# Shaping an antibody against a DAC domain-containing protein

The target is a DAC domain-containing protein from Gammaproteobacteria.

Target sequence: MFLNVVIDKVNKGLPIGFTGLGIILIDEEIGSLPVSPLLSEIGFQSKLSDAKKIVDFLFSISNVTDERHDGFHIVSQKKGLSKISQYFSPTIPQDFNGTVFDVGARYRTAQYGSLYENVTSVIVVSQKGQISVAKDGCVELIVE

The binder is an antibody Fv, numbered sequentially along each chain.

Starting design: VH: EVQLVESGGGLVKPGGSLKLSCAASGFSFSEKWMSWVRQTPEKRLEWVAMIYSSGSKTYYPDSVKGRFTISRDNAKNTLYLQMSSLRSEDTAMYYCARLNVLSKNNYWGQGTLVTVSA VL: DIQMTQSPASQSASLGESVTITCLASQTISDLLAWYQQKPGKSPQLLIYAADNLGDGVPSRFSGSGSGTKFSFKISSLQAEDFVSYYCQQMSLPSITFGGGTKLEIK

Folding the sequences together gives this model.
Amino acid sequence: MFLNVVIDKVNKGLPIGFTGLGIILIDEEIGSLPVSPLLSEIGFQSKLSDAKKIVDFLFSISNVTDERHDGFHIVSQKKGLSKISQYFSPTIPQDFNGTVFDVGARYRTAQYGSLYENVTSVIVVSQKGQISVAKDGCVELIVE
Amino acid sequence: EVQLVESGGGLVKPGGSLKLSCAASGFSFSEKWMSWVRQTPEKRLEWVAMIYSSGSKTYYPDSVKGRFTISRDNAKNTLYLQMSSLRSEDTAMYYCARLNVLSKNNYWGQGTLVTVSA
Amino acid sequence: DIQMTQSPASQSASLGESVTITCLASQTISDLLAWYQQKPGKSPQLLIYAADNLGDGVPSRFSGSGSGTKFSFKISSLQAEDFVSYYCQQMSLPSITFGGGTKLEIK
């Protein structure tokens, strides 16, 4: 369901200057995910629970001029948008030398992050609109 | 209750072929990557194949690459290992396994014995 | 391929003693390591996951530690049922390898 909204958004055309997007999809509660904020969370409130509104918002902030574009965003299937702009640091083997913004690094982070029990999947949208989904450590290209 | 039940082991001559099956139940098999691991007579554990939950990608160590093929049927909750060009070194107990080291939910079957002998 | 060097290959000990088994990875693997127990005639059973977390129902006398390349597995106050074989496993996908095993024997 949520993935289909992301696919539909990409098919309607990417915003100019789109930076790509990483989404950690969880069932209900964040739990003990290996995340930490990239930005101050003082005063942050989100009531977005509708999938289309969440996706529209996340695409709208995915621009180099918006500091919220960075990192991974956390969406609860039951509670909606939970956090934005998180540094996602799952356990990864040390051959990884990239940053969060490296295309290879983002996908490997998604791969290993999807092995955590409370993560349903991790969705990665590239700057050019490719969509990959990591589920149970299995990374699959859904949209080219 | 999680169960992994291997079958299809037996005696085969060098150069022969054999297909192993593993019936899975008690967990979301179609959502999990799966593997085959063998235990040699010397009691060494060797991973021999891994397959993505969808079946879209497979991986093998060099020792069996080109000779072994892992596959799955998610509608039947069954994992397979097709073995070809068998050698005496392939003699082992073969286990169907779910081996995510980040999870307490790791499962092994009881194994099926493959003996490669002239 | 990532090689796992497990030592010792065998160890004798008495009831009530403590033993430590080590695994060395040929390159850093963070916490991506599990420990298994294997009783004769049985398949391996998970004891420790993510280097230092006990599996369900595993007695607290078992513990794991380490990160990176060096990992230790300790059994405190050995019981009769503990004199079996132990293996480590790494998971640096798609690479999966096991240590050579340690057979624990009663003195």

The target site spans helix residues Arg108, Gln111, Tyr112 and Leu115, strand residues Lys135, Asp136 and Cys138, and nearby loops that include Pro93, Gln94, Tyr116 and Glu117. All structures and binding outcomes here are computed, not measured.

## Trial 1

How does the starting design respond to heavy-chain S54G, S56A, R98L and L102M?

Prediction: It binds far more weakly, so the start remains the running best. Originally, heavy-chain Ser54 and Ser56 hydrogen-bond to target Glu140, Arg98 forms a salt bridge with Asp136, and Leu102 rests on Leu115. The variant has no reliable pose. Removing those polar groups is a plausible cause, though no substitution is isolated.

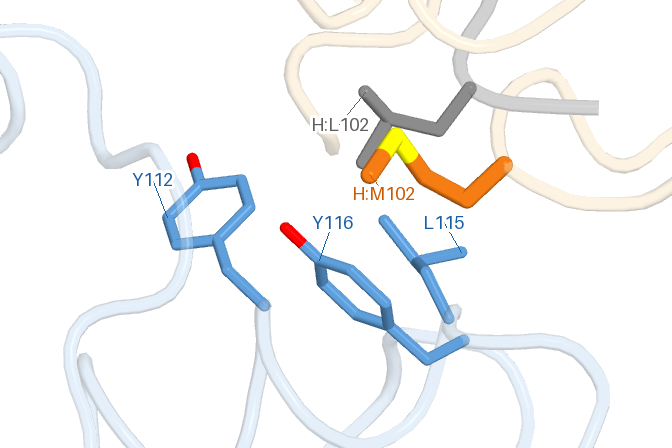
Heavy-chain L102M near target Tyr112, Leu115 and Tyr116, with the old side chain gray, the new one orange and target residues blue. Dashes in these pictures mark polar contacts in a single prediction; only those that persist from model to model count as bonds in the text.

## Trial 2

What does light-chain S92D do in CDR-L3?

Prediction: Binding is about the same, and the running best stands. Like serine, the aspartate lies against target Pro93, and it adds a salt bridge with Arg108. The cost of stripping water from the charges may cancel that gain.

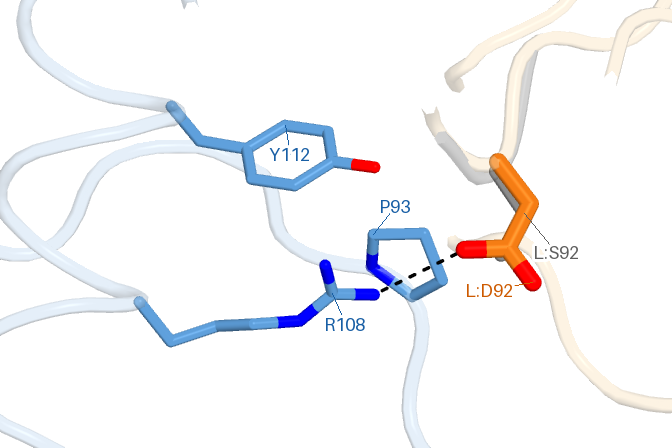
Light-chain S92D with target Pro93, Arg108 and Tyr112.

## Trial 3

What follows from heavy-chain W33F in CDR-H1?

Prediction: The variant binds more tightly and becomes the running best. Phenylalanine keeps tryptophan's packing and backbone hydrogen bond with target Asp136 but leaves Cys138. Heavy-chain Glu31, Asn100 and Leu102 gain contact with target Lys135, Leu115 and Tyr116 respectively, while light-chain Leu32 loses Ile92. The smaller ring may let neighboring loops settle closer.

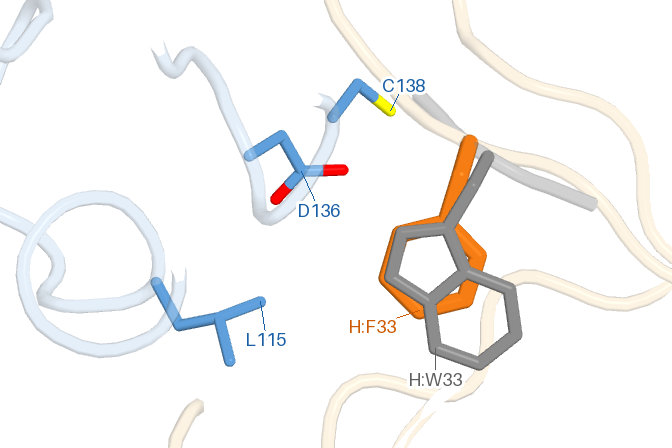
Heavy-chain W33F with target Leu115, Asp136 and Cys138.

## Trial 4

How do heavy-chain F33M and Y52D fare alongside light-chain S30D?

Prediction: Binding is far weaker, and all are discarded. Heavy-chain Met33 keeps the backbone bond to target Asp136 but packs against Cys138 instead, which Asp52 also touches, as tyrosine did. Light-chain Asp30 leans on target Thr91, which serine only grazed. Losing aromatic rings and adding negative charge near an acidic strand may both hurt.

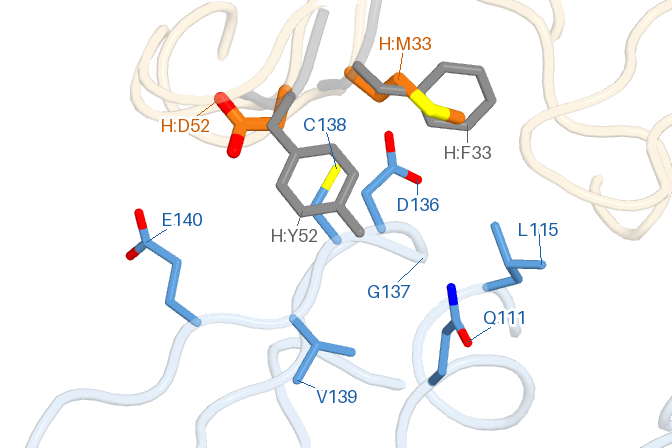
Heavy-chain Y52D and F33M with target Asp136, Gly137, Cys138 and Glu140.

## Trial 5

What happens with light-chain S30L, N53K and S92T?

Prediction: Together they bind more tightly and enter the running best. In CDR-L1, Leu30 turns serine's glancing contact into packing against target Pro90 and Ile92, a suitable nonpolar patch. Light-chain Thr92 loses target Pro93, and position 53 stays clear of the target. Heavy-chain Ser103 also reaches target Glu117, and the credit cannot be divided.

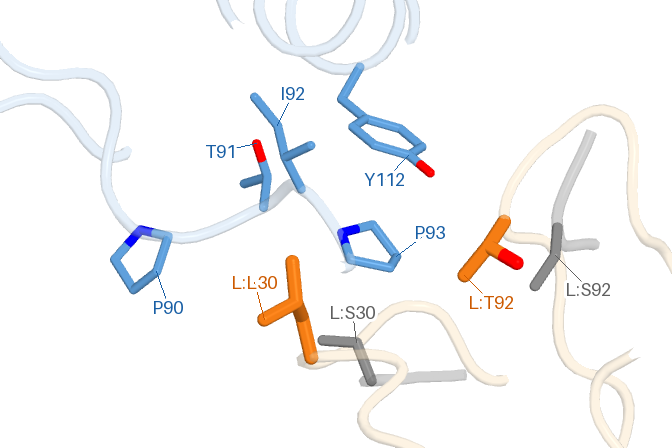
Light-chain S30L and S92T with target Pro90, Ile92 and Pro93.

## Trial 6

What is the effect of heavy-chain N105D in CDR-H3?

Prediction: The design binds far more weakly, so asparagine stays. Its amide hydrogen-bonds to target Glu117, whereas aspartate cannot donate that bond and brings negative charge close to Asp136. Heavy-chain Ser103 also loses its bond to Glu117. Repulsion from this acidic surface is the likely explanation.

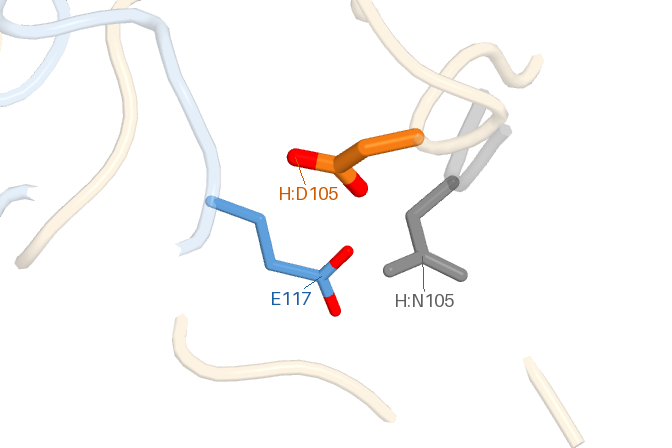
Heavy-chain N105D with target Glu117.

## Trial 7

How does light-chain P94Q in CDR-L3 compare with the running best?

Prediction: It binds more weakly and is not kept. Neither proline nor glutamine touches the target consistently. Small gains and losses elsewhere do not clearly explain the result.

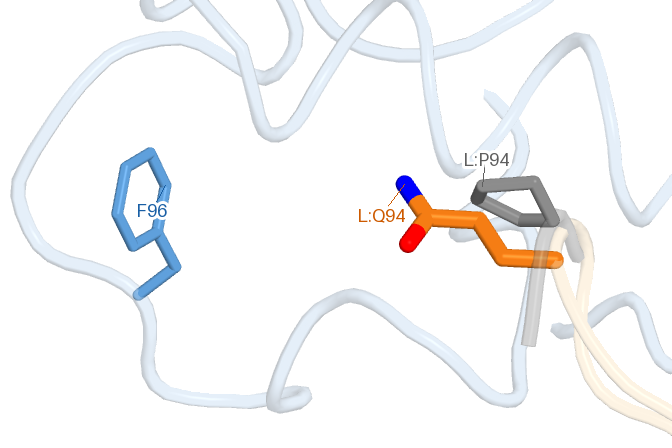
Light-chain P94Q with target Phe96.

## Trial 8

What comes of heavy-chain K57S and K104R with light-chain L30G and P94Q?

Prediction: This combination binds more tightly and is the new running best. Heavy-chain Lys104 only brushed target Glu117, but Arg104 packs against it and makes a salt bridge and a backbone hydrogen bond. Heavy-chain Ser57 sits clear of the target, light-chain Gly30 gives up leucine's packing, and light-chain Gln94 skims target Asp95 and Arg108.

The pose shifts: heavy-chain Glu31 pairs with target Lys135, light-chain Gln27 bonds to the backbone of target Gln94, and heavy-chain Ser54 and Ser56 release Glu140. Arginine's broad, positive tip suits a glutamate, but its contribution is not isolated. P94Q, unfavorable alone, is carried along.

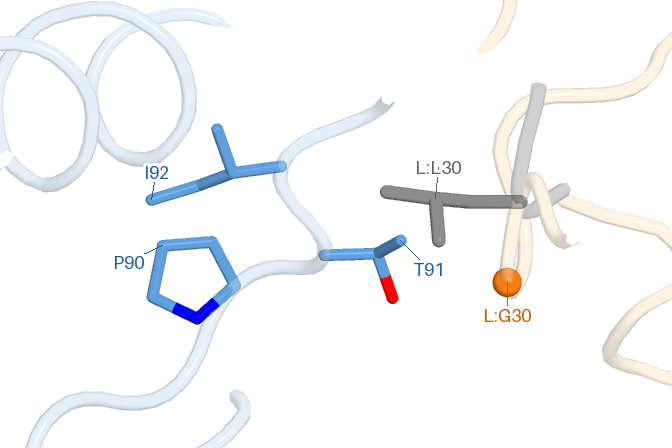
Light-chain L30G with target Pro90, Thr91 and Ile92.

## Trial 9

What results from heavy-chain N105D with light-chain T92N and L93D?

Prediction: Binding is weaker, leaving the running best unchanged. Light-chain Asn92 retains the contact with target Pro93 that threonine had in the shifted pose. Light-chain Asp93 loses leucine's contact with Gly137 but adds a salt bridge to Arg108 and hydrogen bonds to Gln111 and Tyr112. Heavy-chain Asp105, however, puts a like charge beside target Glu117. Given trial 6, that repulsion may outweigh the new bonds.

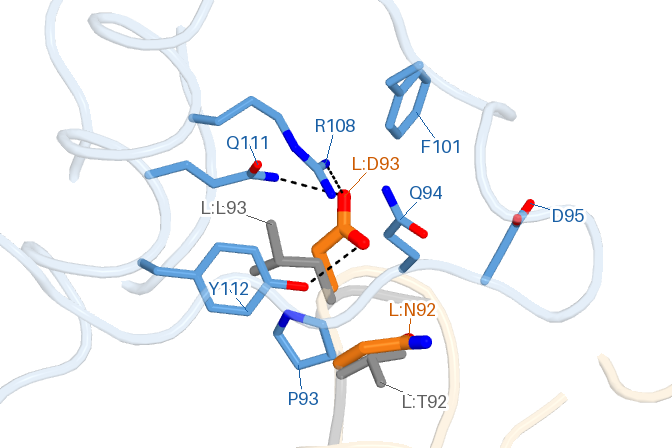
Light-chain L93D and T92N with target Pro93, Arg108, Gln111 and Tyr112.

## Trial 10

Where do heavy-chain F33H and N100Y with light-chain Q27H and Q94K leave the design?

Prediction: Far weaker binding results, and none is retained. No dependable pose emerges. In the running best, heavy-chain Phe33 lies on target Asp136, while heavy-chain Asn100 and light-chain Gln27 bond to the backbones of target Leu115 and Gln94. Replacing those amides with rings could disrupt the fit, though the cause is unresolved.

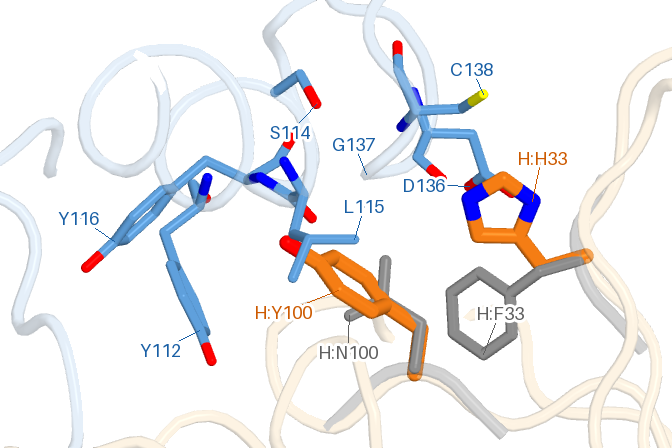
Heavy-chain N100Y and F33H, laid onto the earlier pose, with target Leu115, Tyr116 and Asp136.

## Trial 11

What about heavy-chain N100I with light-chain L32F, M91L and L93W?

Prediction: The variant binds far more weakly and is dropped. Its position on the target is uncertain. Beforehand, light-chain Leu32, Met91 and Leu93 pack around target Pro93, Tyr112 and Leu115. Larger rings may crowd this patch, and heavy-chain Ile100 lacks asparagine's hydrogen-bonding amide.

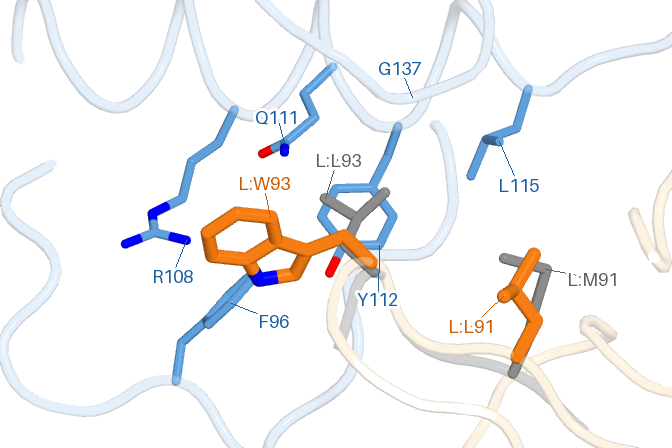
Light-chain L93W and M91L with target Gln111, Tyr112 and Leu115.

## Trial 12

How does heavy-chain N100L in CDR-H3 perform?

Prediction: It binds more weakly, so Asn100 remains. Leucine still packs against target Leu115 but cannot hydrogen-bond to its backbone, and light-chain Met91 loses contact with that residue. The position appears to need a polar group even beside a hydrophobic neighbor.

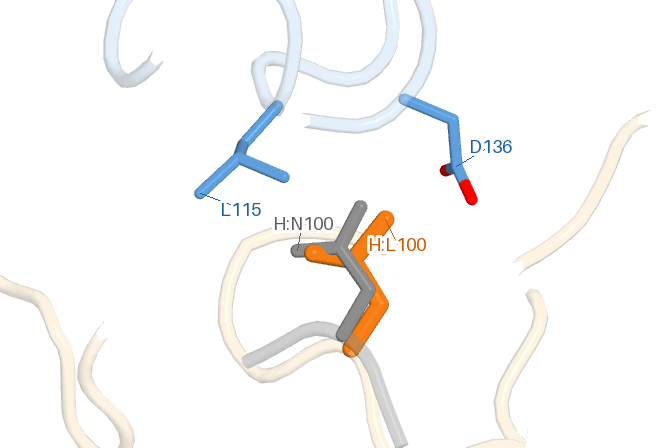
Heavy-chain N100L with target Leu115 and Asp136.

## Trial 13

What does heavy-chain Y52V do in CDR-H2?

Prediction: Binding weakens, and tyrosine is retained. Its ring covers target Gly137 and Cys138, while valine reaches only Cys138. Light-chain Leu93 also replaces Met91 against target Leu115. A broad, flat side chain probably fits better over the surface that glycine leaves open.

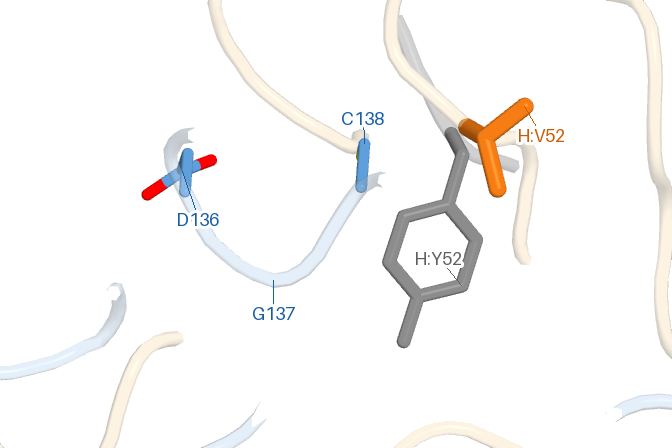
Heavy-chain Y52V with target Asp136, Gly137 and Cys138.

## Trial 14

How do heavy-chain L102R and R104N work with light-chain Q94K?

Prediction: They bind far more weakly, and the running best holds. The variant cannot be placed reliably. It puts a charge where heavy-chain Leu102 lay on target Leu115 and Tyr116, and removes the charge that paired with Glu117. Either could hurt, as could light-chain Lys94 near target Arg108.

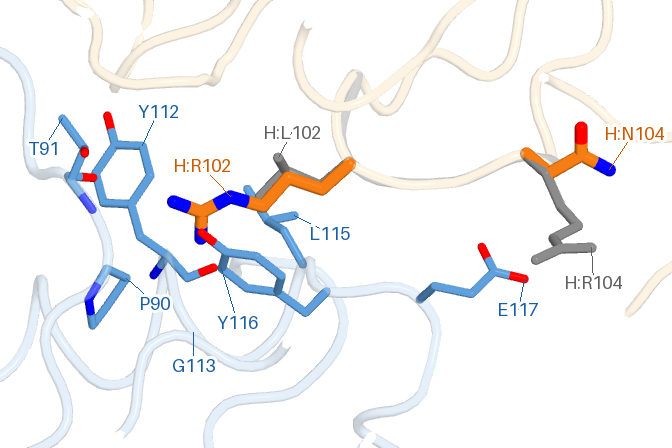
Heavy-chain L102R and R104N, laid onto the earlier pose, with target Leu115, Tyr116 and Glu117.

## Trial 15

What changes with heavy-chain S53A, S57I and T58K in CDR-H2?

Prediction: Binding is essentially unchanged, and the substitutions are not adopted. None of the original residues holds a lasting contact, and afterward only Ile57 grazes target Cys138. These positions seem peripheral.

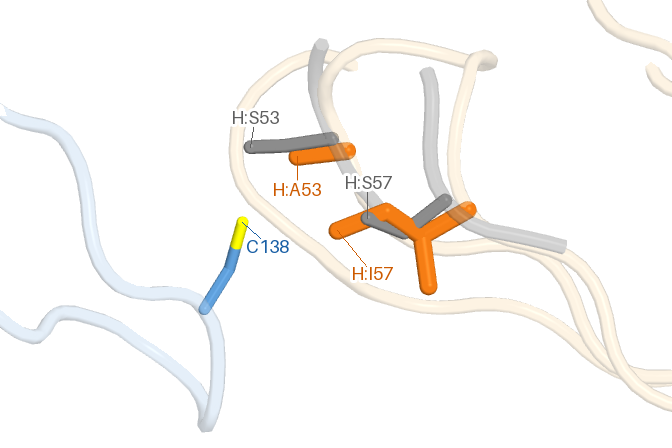
Heavy-chain S57I and S53A with target Cys138.

## What the target wants

The overall best comes from trial 8 and is predicted to bind far more tightly than the start, with a confidently modelled interface. It carries heavy-chain W33F, K57S and K104R and light-chain S30G, N53K, S92T and P94Q.

Final design: VH: EVQLVESGGGLVKPGGSLKLSCAASGFSFSEKFMSWVRQTPEKRLEWVAMIYSSGSSTYYPDSVKGRFTISRDNAKNTLYLQMSSLRSEDTAMYYCARLNVLSRNNYWGQGTLVTVSA VL: DIQMTQSPASQSASLGESVTITCLASQTIGDLLAWYQQKPGKSPQLLIYAADKLGDGVPSRFSGSGSGTKFSFKISSLQAEDFVSYYCQQMTLQSITFGGGTKLEIK

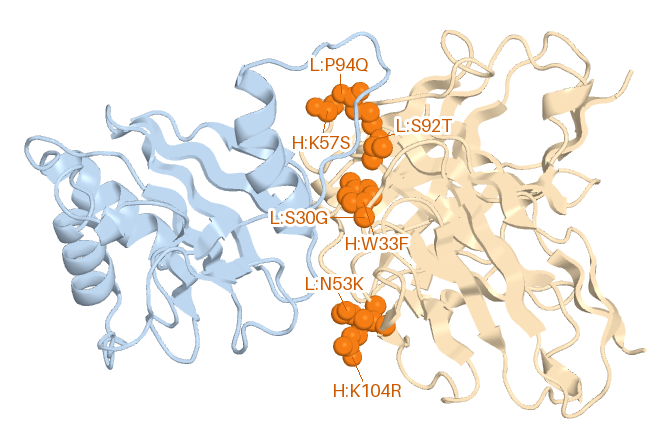
The final complex, with the target pale blue, the binder pale orange and side chains that differ from the start as orange spheres.

The predictions favor a nonpolar center, with heavy-chain Leu102 and light-chain Leu32, Met91 and Leu93 covering target Pro93, Tyr112, Leu115 and Tyr116. Along the target's strand, they favor aromatic rings at heavy-chain positions 33 and 52, with phenylalanine preferred to tryptophan at 33.

Around that center, the favored design matches charges: heavy-chain Arg98 with target Asp136, Arg104 with Glu117, and Glu31 with Lys135. Amides at heavy-chain 100 and light-chain 27 bond to the target's backbone.

The predictions argue against aspartate at heavy-chain 105, leucine at 100 and valine at 52. Extra bulk or charge in the nonpolar center also looks unfavorable, although that evidence comes only from combined substitutions.